# Fitting a nanobody to ribonuclease VapC

The surface this nanobody covers is a mostly helical face of ribonuclease VapC from Cyanobacteriota, where hydrophobic side chains lie among polar ones. All structures and binding outcomes here are computed predictions, not measurements.

Target sequence: MKKALLDTNILSYFLRGELQVVTKLSEYQQFHSNLTFSILTYYEIKSGLLYKDAGKLLQQFEILANGSEILPLDLEIANVASIIYTDLRQRGLLITPIDLLIAASAIQHDCVLITANIKHFQNIFNLEYDNWAAPPLS

Starting nanobody: EVQLVESGGGLVQPGRSLTLSCAASGSSSDDYYNGWYRQAPGKQRELVAAILRDSTLYADSVKGRFTISRDNAKNSIYLQMNSLRPEDTALYYCARLNIFRLSGYYWGQGTQVTVSS

Numbering is sequential along each chain, not an antibody scheme. Every edit is to the binder, and each round is compared with the working design, the best so far, which is initially the starting nanobody.

## Round 1

Do Asp31 to Thr, Ser55 to Trp, Phe100 to Trp and Tyr105 to Lys together weaken or strengthen the predicted grip?

They weaken it greatly and are dropped. Asp31 hydrogen-bonds to target Gln60, while Ser55, Phe100 and Tyr105 rest on target Leu19, Gln60 and the Ser26/Gln30 pair, respectively. The variant, altered in all three binding loops (CDRs), cannot be placed reliably, and no single edit can be blamed.

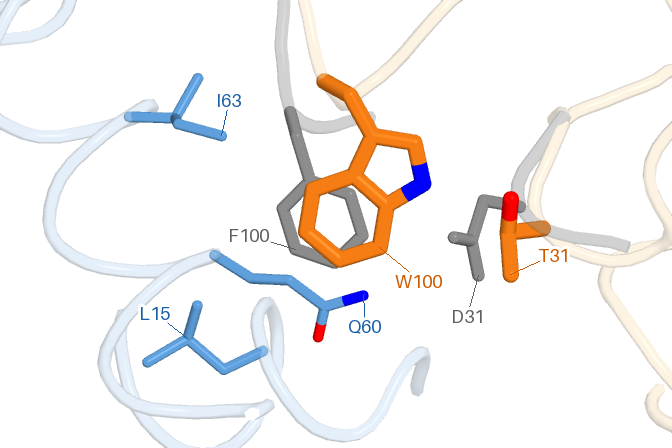
Phe100 to Trp and Asp31 to Thr, overlaid on the earlier pose, with old side chains gray, new ones orange and target Leu15, Gln60 and Ile63 blue. In every panel, a dashed line is a polar contact in that particular model; the text counts only contacts that most of the models share.

## Round 2

How does Ile99 to Glu, in CDR3, change modelled binding?

It erodes binding severely, so Ile99 stays. Isoleucine lies against target Phe14 and Val22, whereas the glutamate variant finds no convincing fit. Burying a charge against those nonpolar groups is probably too costly.

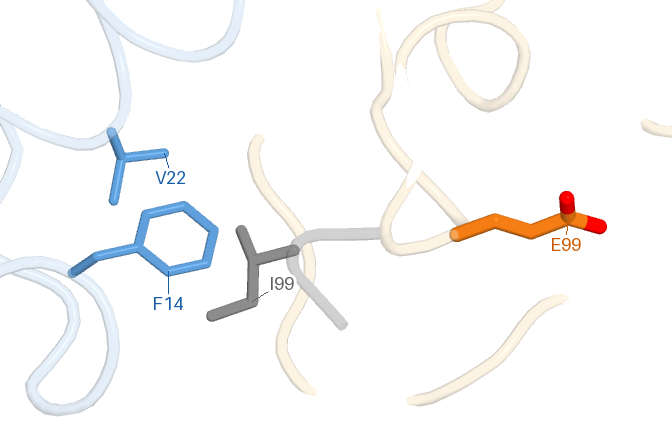
Ile99 to Glu, overlaid on the earlier pose beside target Phe14 and Val22.

## Round 3

Is Tyr33 to Asn, in CDR1, favourable or unfavourable for predicted binding?

Strongly unfavourable, and it is discarded. The tyrosine covers target Leu19, Val22 and Thr23; with asparagine, the binder's placement becomes uncertain. A small polar amide probably cannot replace the ring's broad surface.

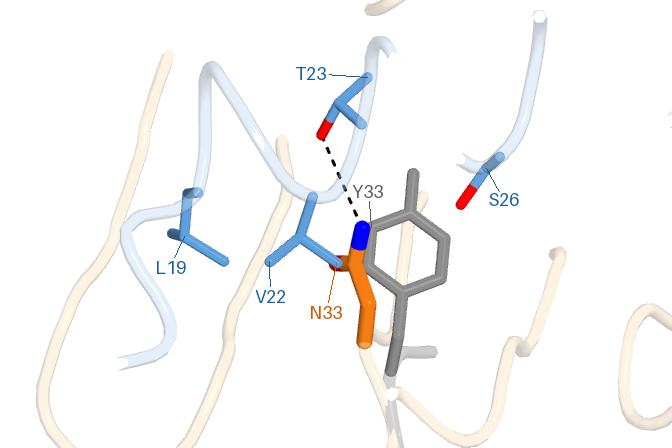
Tyr33 to Asn beside target Leu19, Val22, Thr23 and Ser26.

## Round 4

What happens to computed binding with Leu52 to Gly, Ser55 to Thr, Thr56 to Leu and Leu57 to Ile, all in CDR2?

It gets much weaker, so the working design stands. Binder Leu52 meets target Gly17 and Val22, and the other three border target Leu19, Thr56 only marginally. No dependable complex emerges. Losing the Leu52 side chain is a plausible cause, though it is not isolated.

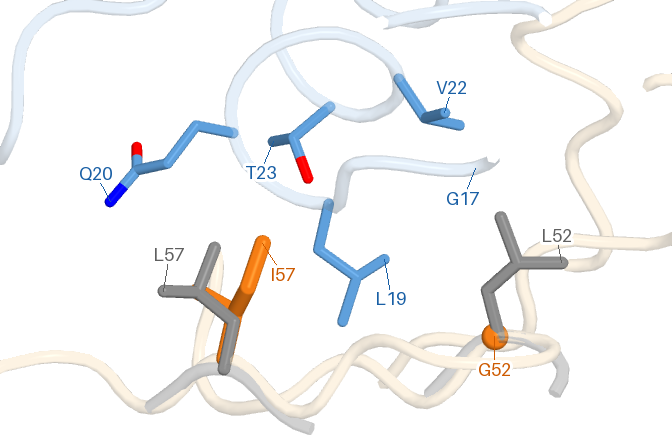
Leu57 to Ile and Leu52 to Gly, overlaid on the earlier pose near target Gly17, Leu19 and Val22.

## Round 5

Do Ser55 to Thr and Ile99 to Leu loosen or tighten the modelled grip?

They loosen it, and neither is kept. The original residues touch target Leu19 and the Phe14/Val22 patch, respectively, but the new contacts are uncertain. Both edits preserve chemical character, which suggests that shape matters at one site or both.

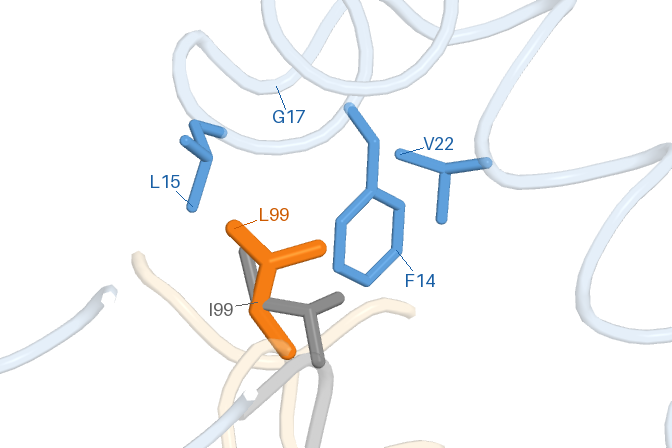
Ile99 to Leu near target Phe14, Leu15 and Val22.

## Round 6

How do Asp31 to Ile, Leu52 to Val, Leu102 to Asp and Tyr105 to Val change predicted binding?

They erode it and are set aside. All four original residues contact the target, and the variant has no trustworthy placement. Aspartate may be poorly suited to replace Leu102 against target Leu35 and Leu64, but the other edits could contribute.

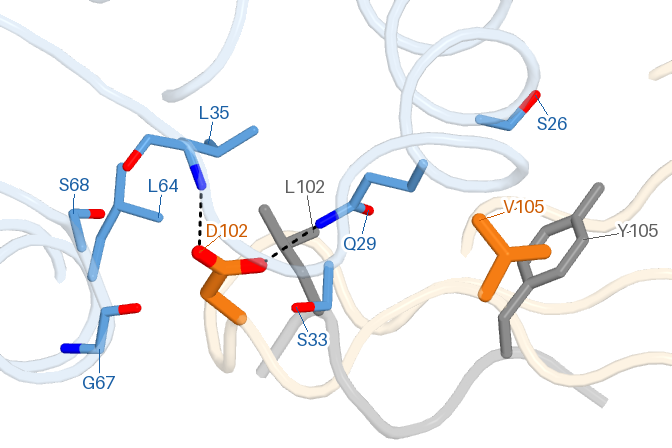
Leu102 to Asp and Tyr105 to Val near target Ser26, Gln29, Leu35 and Leu64.

## Round 7

Are Asp31 to Leu, Leu52 to Asn, Arg53 to Ile and Phe100 to Tyr favourable or unfavourable for computed binding?

Very unfavourable as a set, so none is adopted. The new side chains at 31 and 53 cannot make the former hydrogen bonds to target Gln60 and the target Arg16 backbone. That may matter, but with four edits and an unresolved binding geometry, the cause stays open.

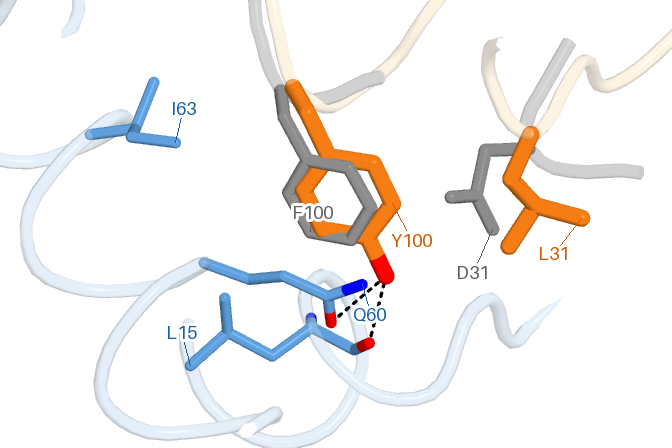
Phe100 to Tyr and Asp31 to Leu near target Leu15, Gln60 and Ile63.

## Round 8

What happens to predicted binding if we go with Ala50 to Leu and Ile99 to Ser?

It falls sharply, and both are dropped. Ala50, in CDR2, only grazes target Leu19 and Thr23, while Ile99 covers target Phe14 and Val22. The variant settles into no clear position; crowding at 50 and lost hydrophobic contact at 99 are both possible reasons.

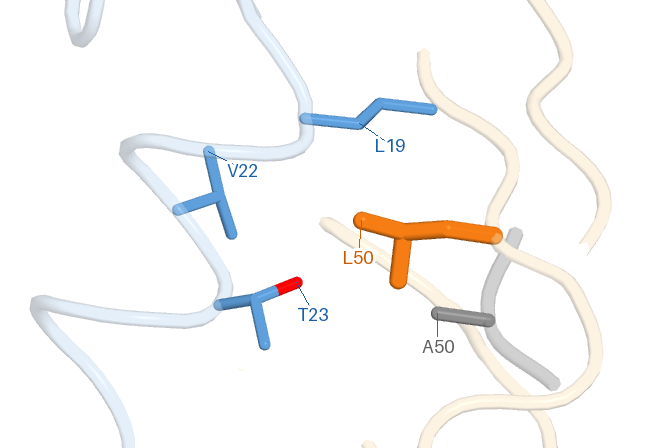
Ala50 to Leu beside target Leu19, Val22 and Thr23.

## Round 9

Do Leu102 to Pro and Ser103 to Gln, in CDR3, weaken or strengthen the expected grip?

They strengthen it, and both enter the working design. Proline keeps leucine's contacts with target Leu35 and Leu64, and packing against target Gln29 gives way to a backbone hydrogen bond. Gln103 brushes more of the target than serine does, and binder Tyr33 gains a hydrogen bond to target Thr23. Proline may steady the loop, though the credit cannot be divided.

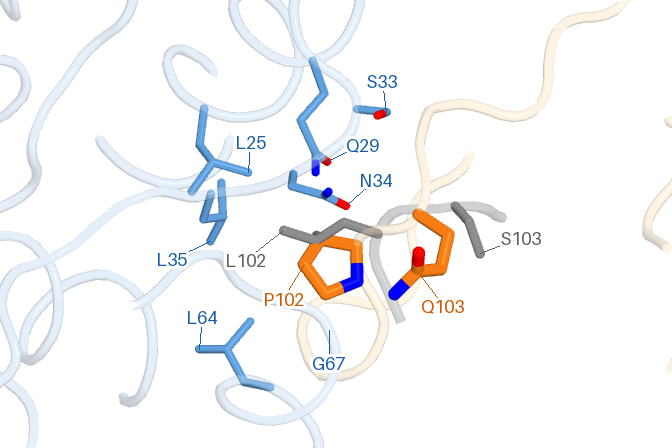
Leu102 to Pro and Ser103 to Gln near target Gln29, Leu35, Leu64 and Gly67.

## Round 10

How does Leu97 to Phe, in CDR3, change modelled binding?

It boosts binding greatly and is kept. Leucine packs only against target Ser26, whereas phenylalanine also reaches target Val22 and Leu25, probably filling spare room along the helix. Binder Gln103 gains a hydrogen bond to the target Gly67 backbone, while target Thr23 loses its bond to binder Tyr33 and its contact with binder Leu47.

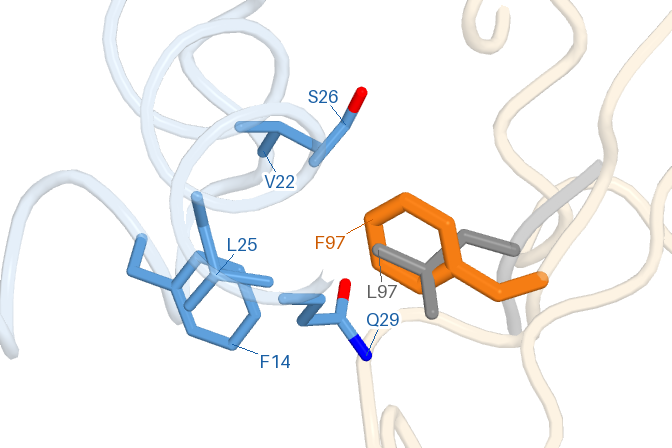
Leu97 to Phe beside target Val22, Leu25 and Ser26.

## Round 11

Is Ser55 to Lys favourable or unfavourable for predicted binding?

Neither; it looks neutral, and Ser55 stays. Both side chains lean on target Leu19, and binder Leu47 regains contact with target Thr23. The lysine's charge can perhaps remain in water.

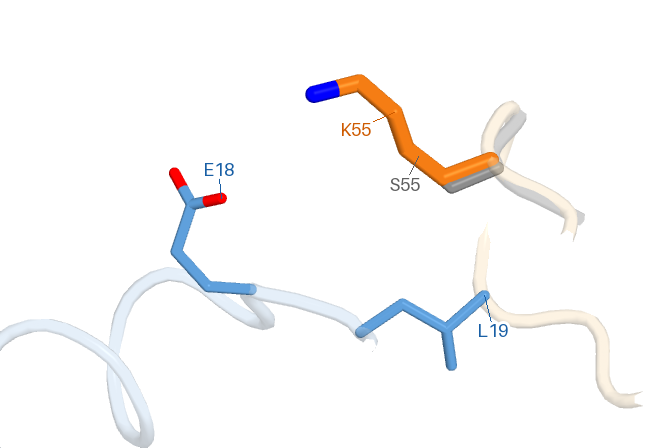
Ser55 to Lys beside target Glu18 and Leu19.

## Round 12

What happens to computed binding with Tyr32 to Asp, in CDR1?

It improves, and Asp32 is carried forward. Neither residue consistently touches the target, and binder Phe97 loses its contact with target Leu25, so the contacts do not explain the gain.

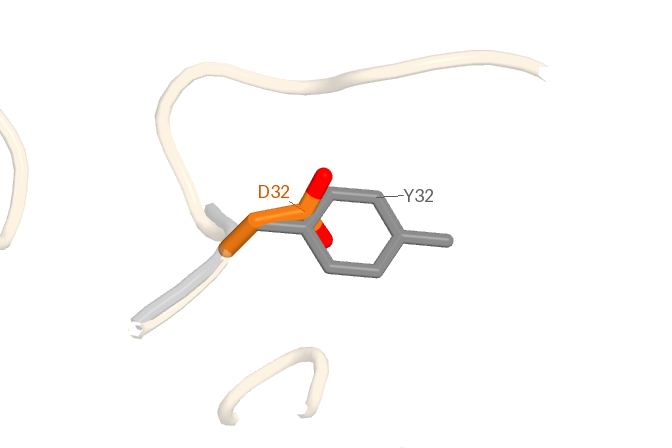
Tyr32 to Asp, with no target residue near enough to draw.

## Round 13

Does Leu52 to Gln weaken or strengthen the predicted grip?

It weakens it greatly, so Leu52 remains. Leucine sits against target Gly17 and Val22, but glutamine leaves the complex ill defined. This spot seems to need a nonpolar side chain, consistent with the combined edits of rounds 4 and 7.

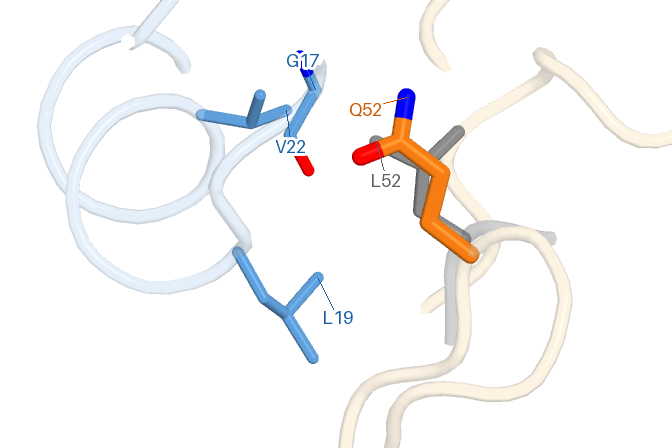
Leu52 to Gln beside target Gly17, Leu19 and Val22.

## Round 14

How does Phe100 to Gln, in CDR3, change expected binding?

It erodes binding badly and is rejected. The ring now contacts target Leu15, Leu57 and Gln60, of which glutamine keeps only Gln60. Other contacts shift too, with binder Phe97 leaving target Ser26 and binder Arg101 leaving target Ile63. The ring probably anchors the loop on the target's leucines.

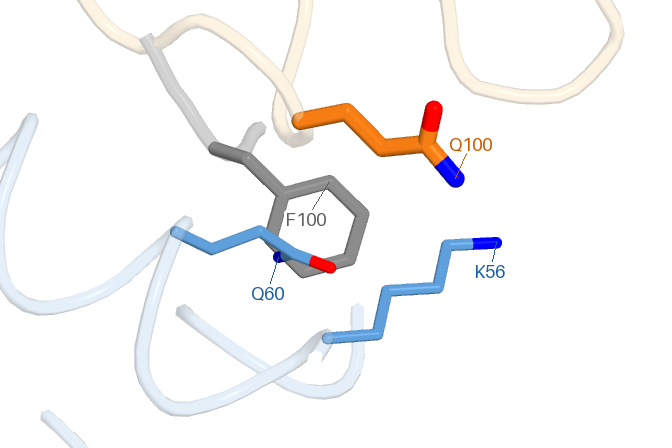
Phe100 to Gln, with the old binder overlaid on the new pose, near target Lys56 and Gln60.

## Round 15

Are Tyr33 to Phe, Leu57 to His, Gly104 to Leu and Tyr105 to Val favourable or unfavourable for modelled binding?

Favourable, and all four are kept. Phe33 retains target Leu19, Val22 and Ser26 but releases Thr23. His57 keeps target Leu19 and trades target Gln20 for Thr23. Position 104 has no lasting contact either way, and Val105 gives up tyrosine's hydrogen bonds to target Ser26, merely skimming target Gln29.

In the binder's framework, Tyr37 and Gln44 gain contacts with target Gln30 and Phe31, respectively, although Trp107 leaves target Gln30. The binder may be seating itself differently, but no one edit can claim the gain.

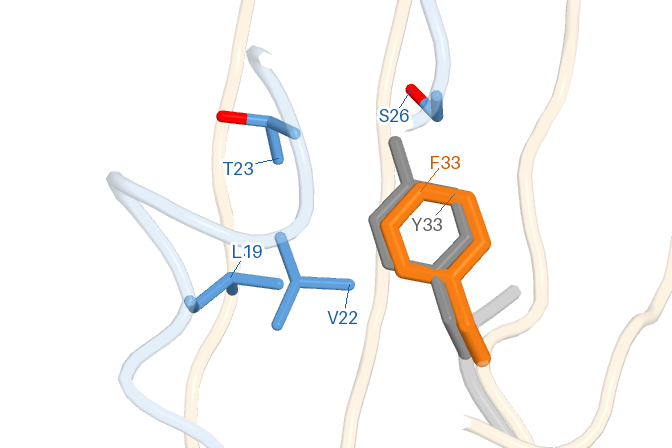
Tyr33 to Phe beside target Leu19, Val22, Thr23 and Ser26.

## Round 16

What happens to predicted binding with Phe97 to Ile?

It gets weaker, so Phe97 stays. The ring spans target Val22, Leu25 and Ser26, whereas isoleucine holds only Ser26, and binder Tyr37 loses its packing with target Gln30. Like leucine earlier, isoleucine seems to lack the reach.

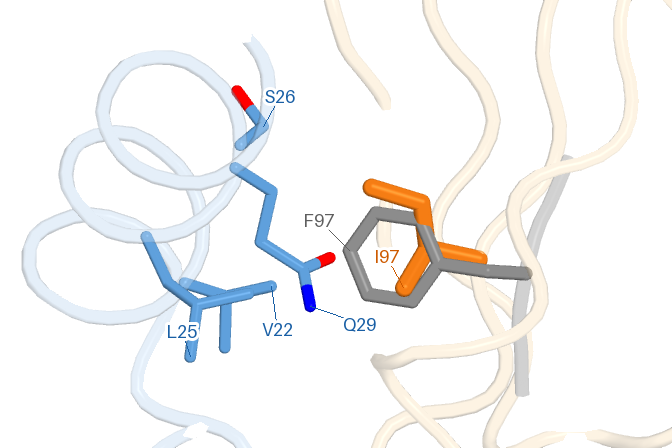
Phe97 to Ile beside target Val22, Leu25 and Ser26.

## Round 17

Does Phe100 to Tyr weaken or strengthen the computed grip?

Neither; the grip is essentially unchanged, and Phe100 stays. Tyrosine preserves the packing on target Leu15 and Gln60 and the backbone bond to target Leu64, adding hydrogen bonds to Gln60 and the Leu15 backbone. These may only repay the cost of taking the hydroxyl out of water.

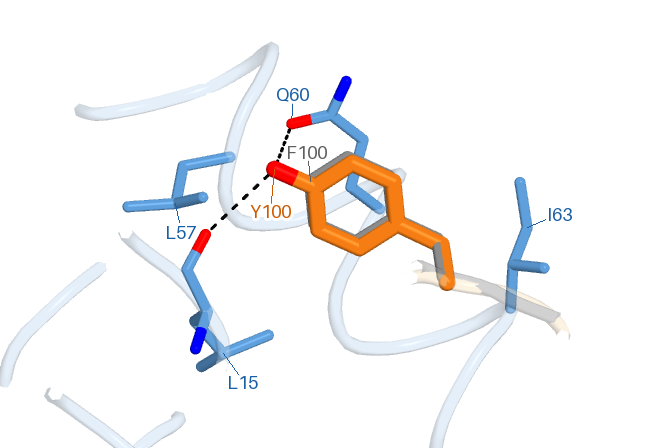
Phe100 to Tyr among target Leu15, Leu57, Gln60 and Ile63.

## Round 18

How does Thr56 to Leu change predicted binding?

It leaves binding about as is and is not adopted. Either residue only grazes target Leu19, so extra hydrophobic surface probably has little to meet.

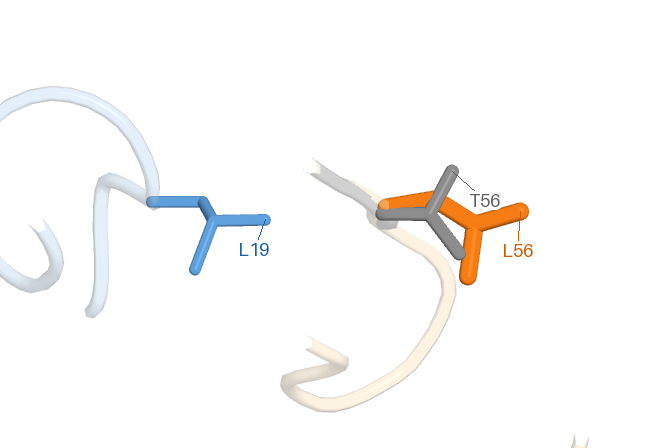
Thr56 to Leu beside target Leu19.

## The resulting design

The best design combines the edits of rounds 9, 10, 12 and 15. It is predicted to bind far better than the start, with a confidently modelled interface.

Final sequence: EVQLVESGGGLVQPGRSLTLSCAASGSSSDDDFNGWYRQAPGKQRELVAAILRDSTHYADSVKGRFTISRDNAKNSIYLQMNSLRPEDTALYYCARFNIFRPQLVYWGQGTQVTVSS

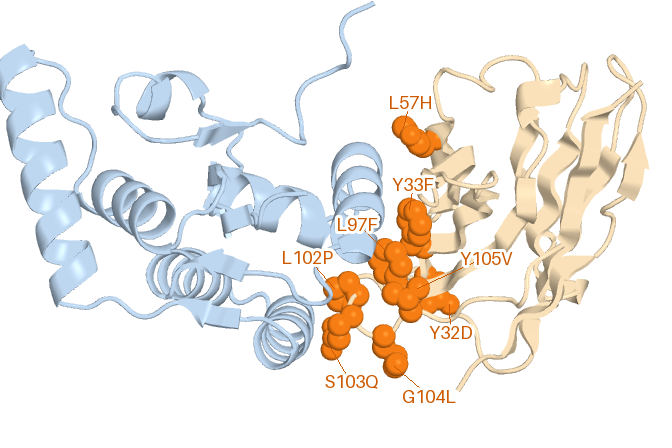
The final complex, with the target pale blue, the binder pale orange and side chains that differ from the start as orange spheres.

## What this target wants

The predictions favour hydrophobic cover around target Val22: aromatic rings at binder positions 33 and 97, leucine at 52, and isoleucine at 99, which also reaches target Phe14. At binder position 100 they favour phenylalanine or tyrosine against target Leu15 and Gln60. Binder Pro102, introduced alongside Gln103, appears to suit target Leu35 and Leu64.

Hydrogen bonds accompany this packing in the model, including binder Arg53 to the target Arg16 backbone and binder Tyr37 to target Ser26. Aspartate is favoured at binder position 32 for unclear reasons, while 55 tolerates lysine and 56 leucine.

The predictions argue against swapping the side chains at 33, 52, 99 or 100 for polar, nonaromatic ones, and against a smaller aliphatic residue in place of the ring at 97.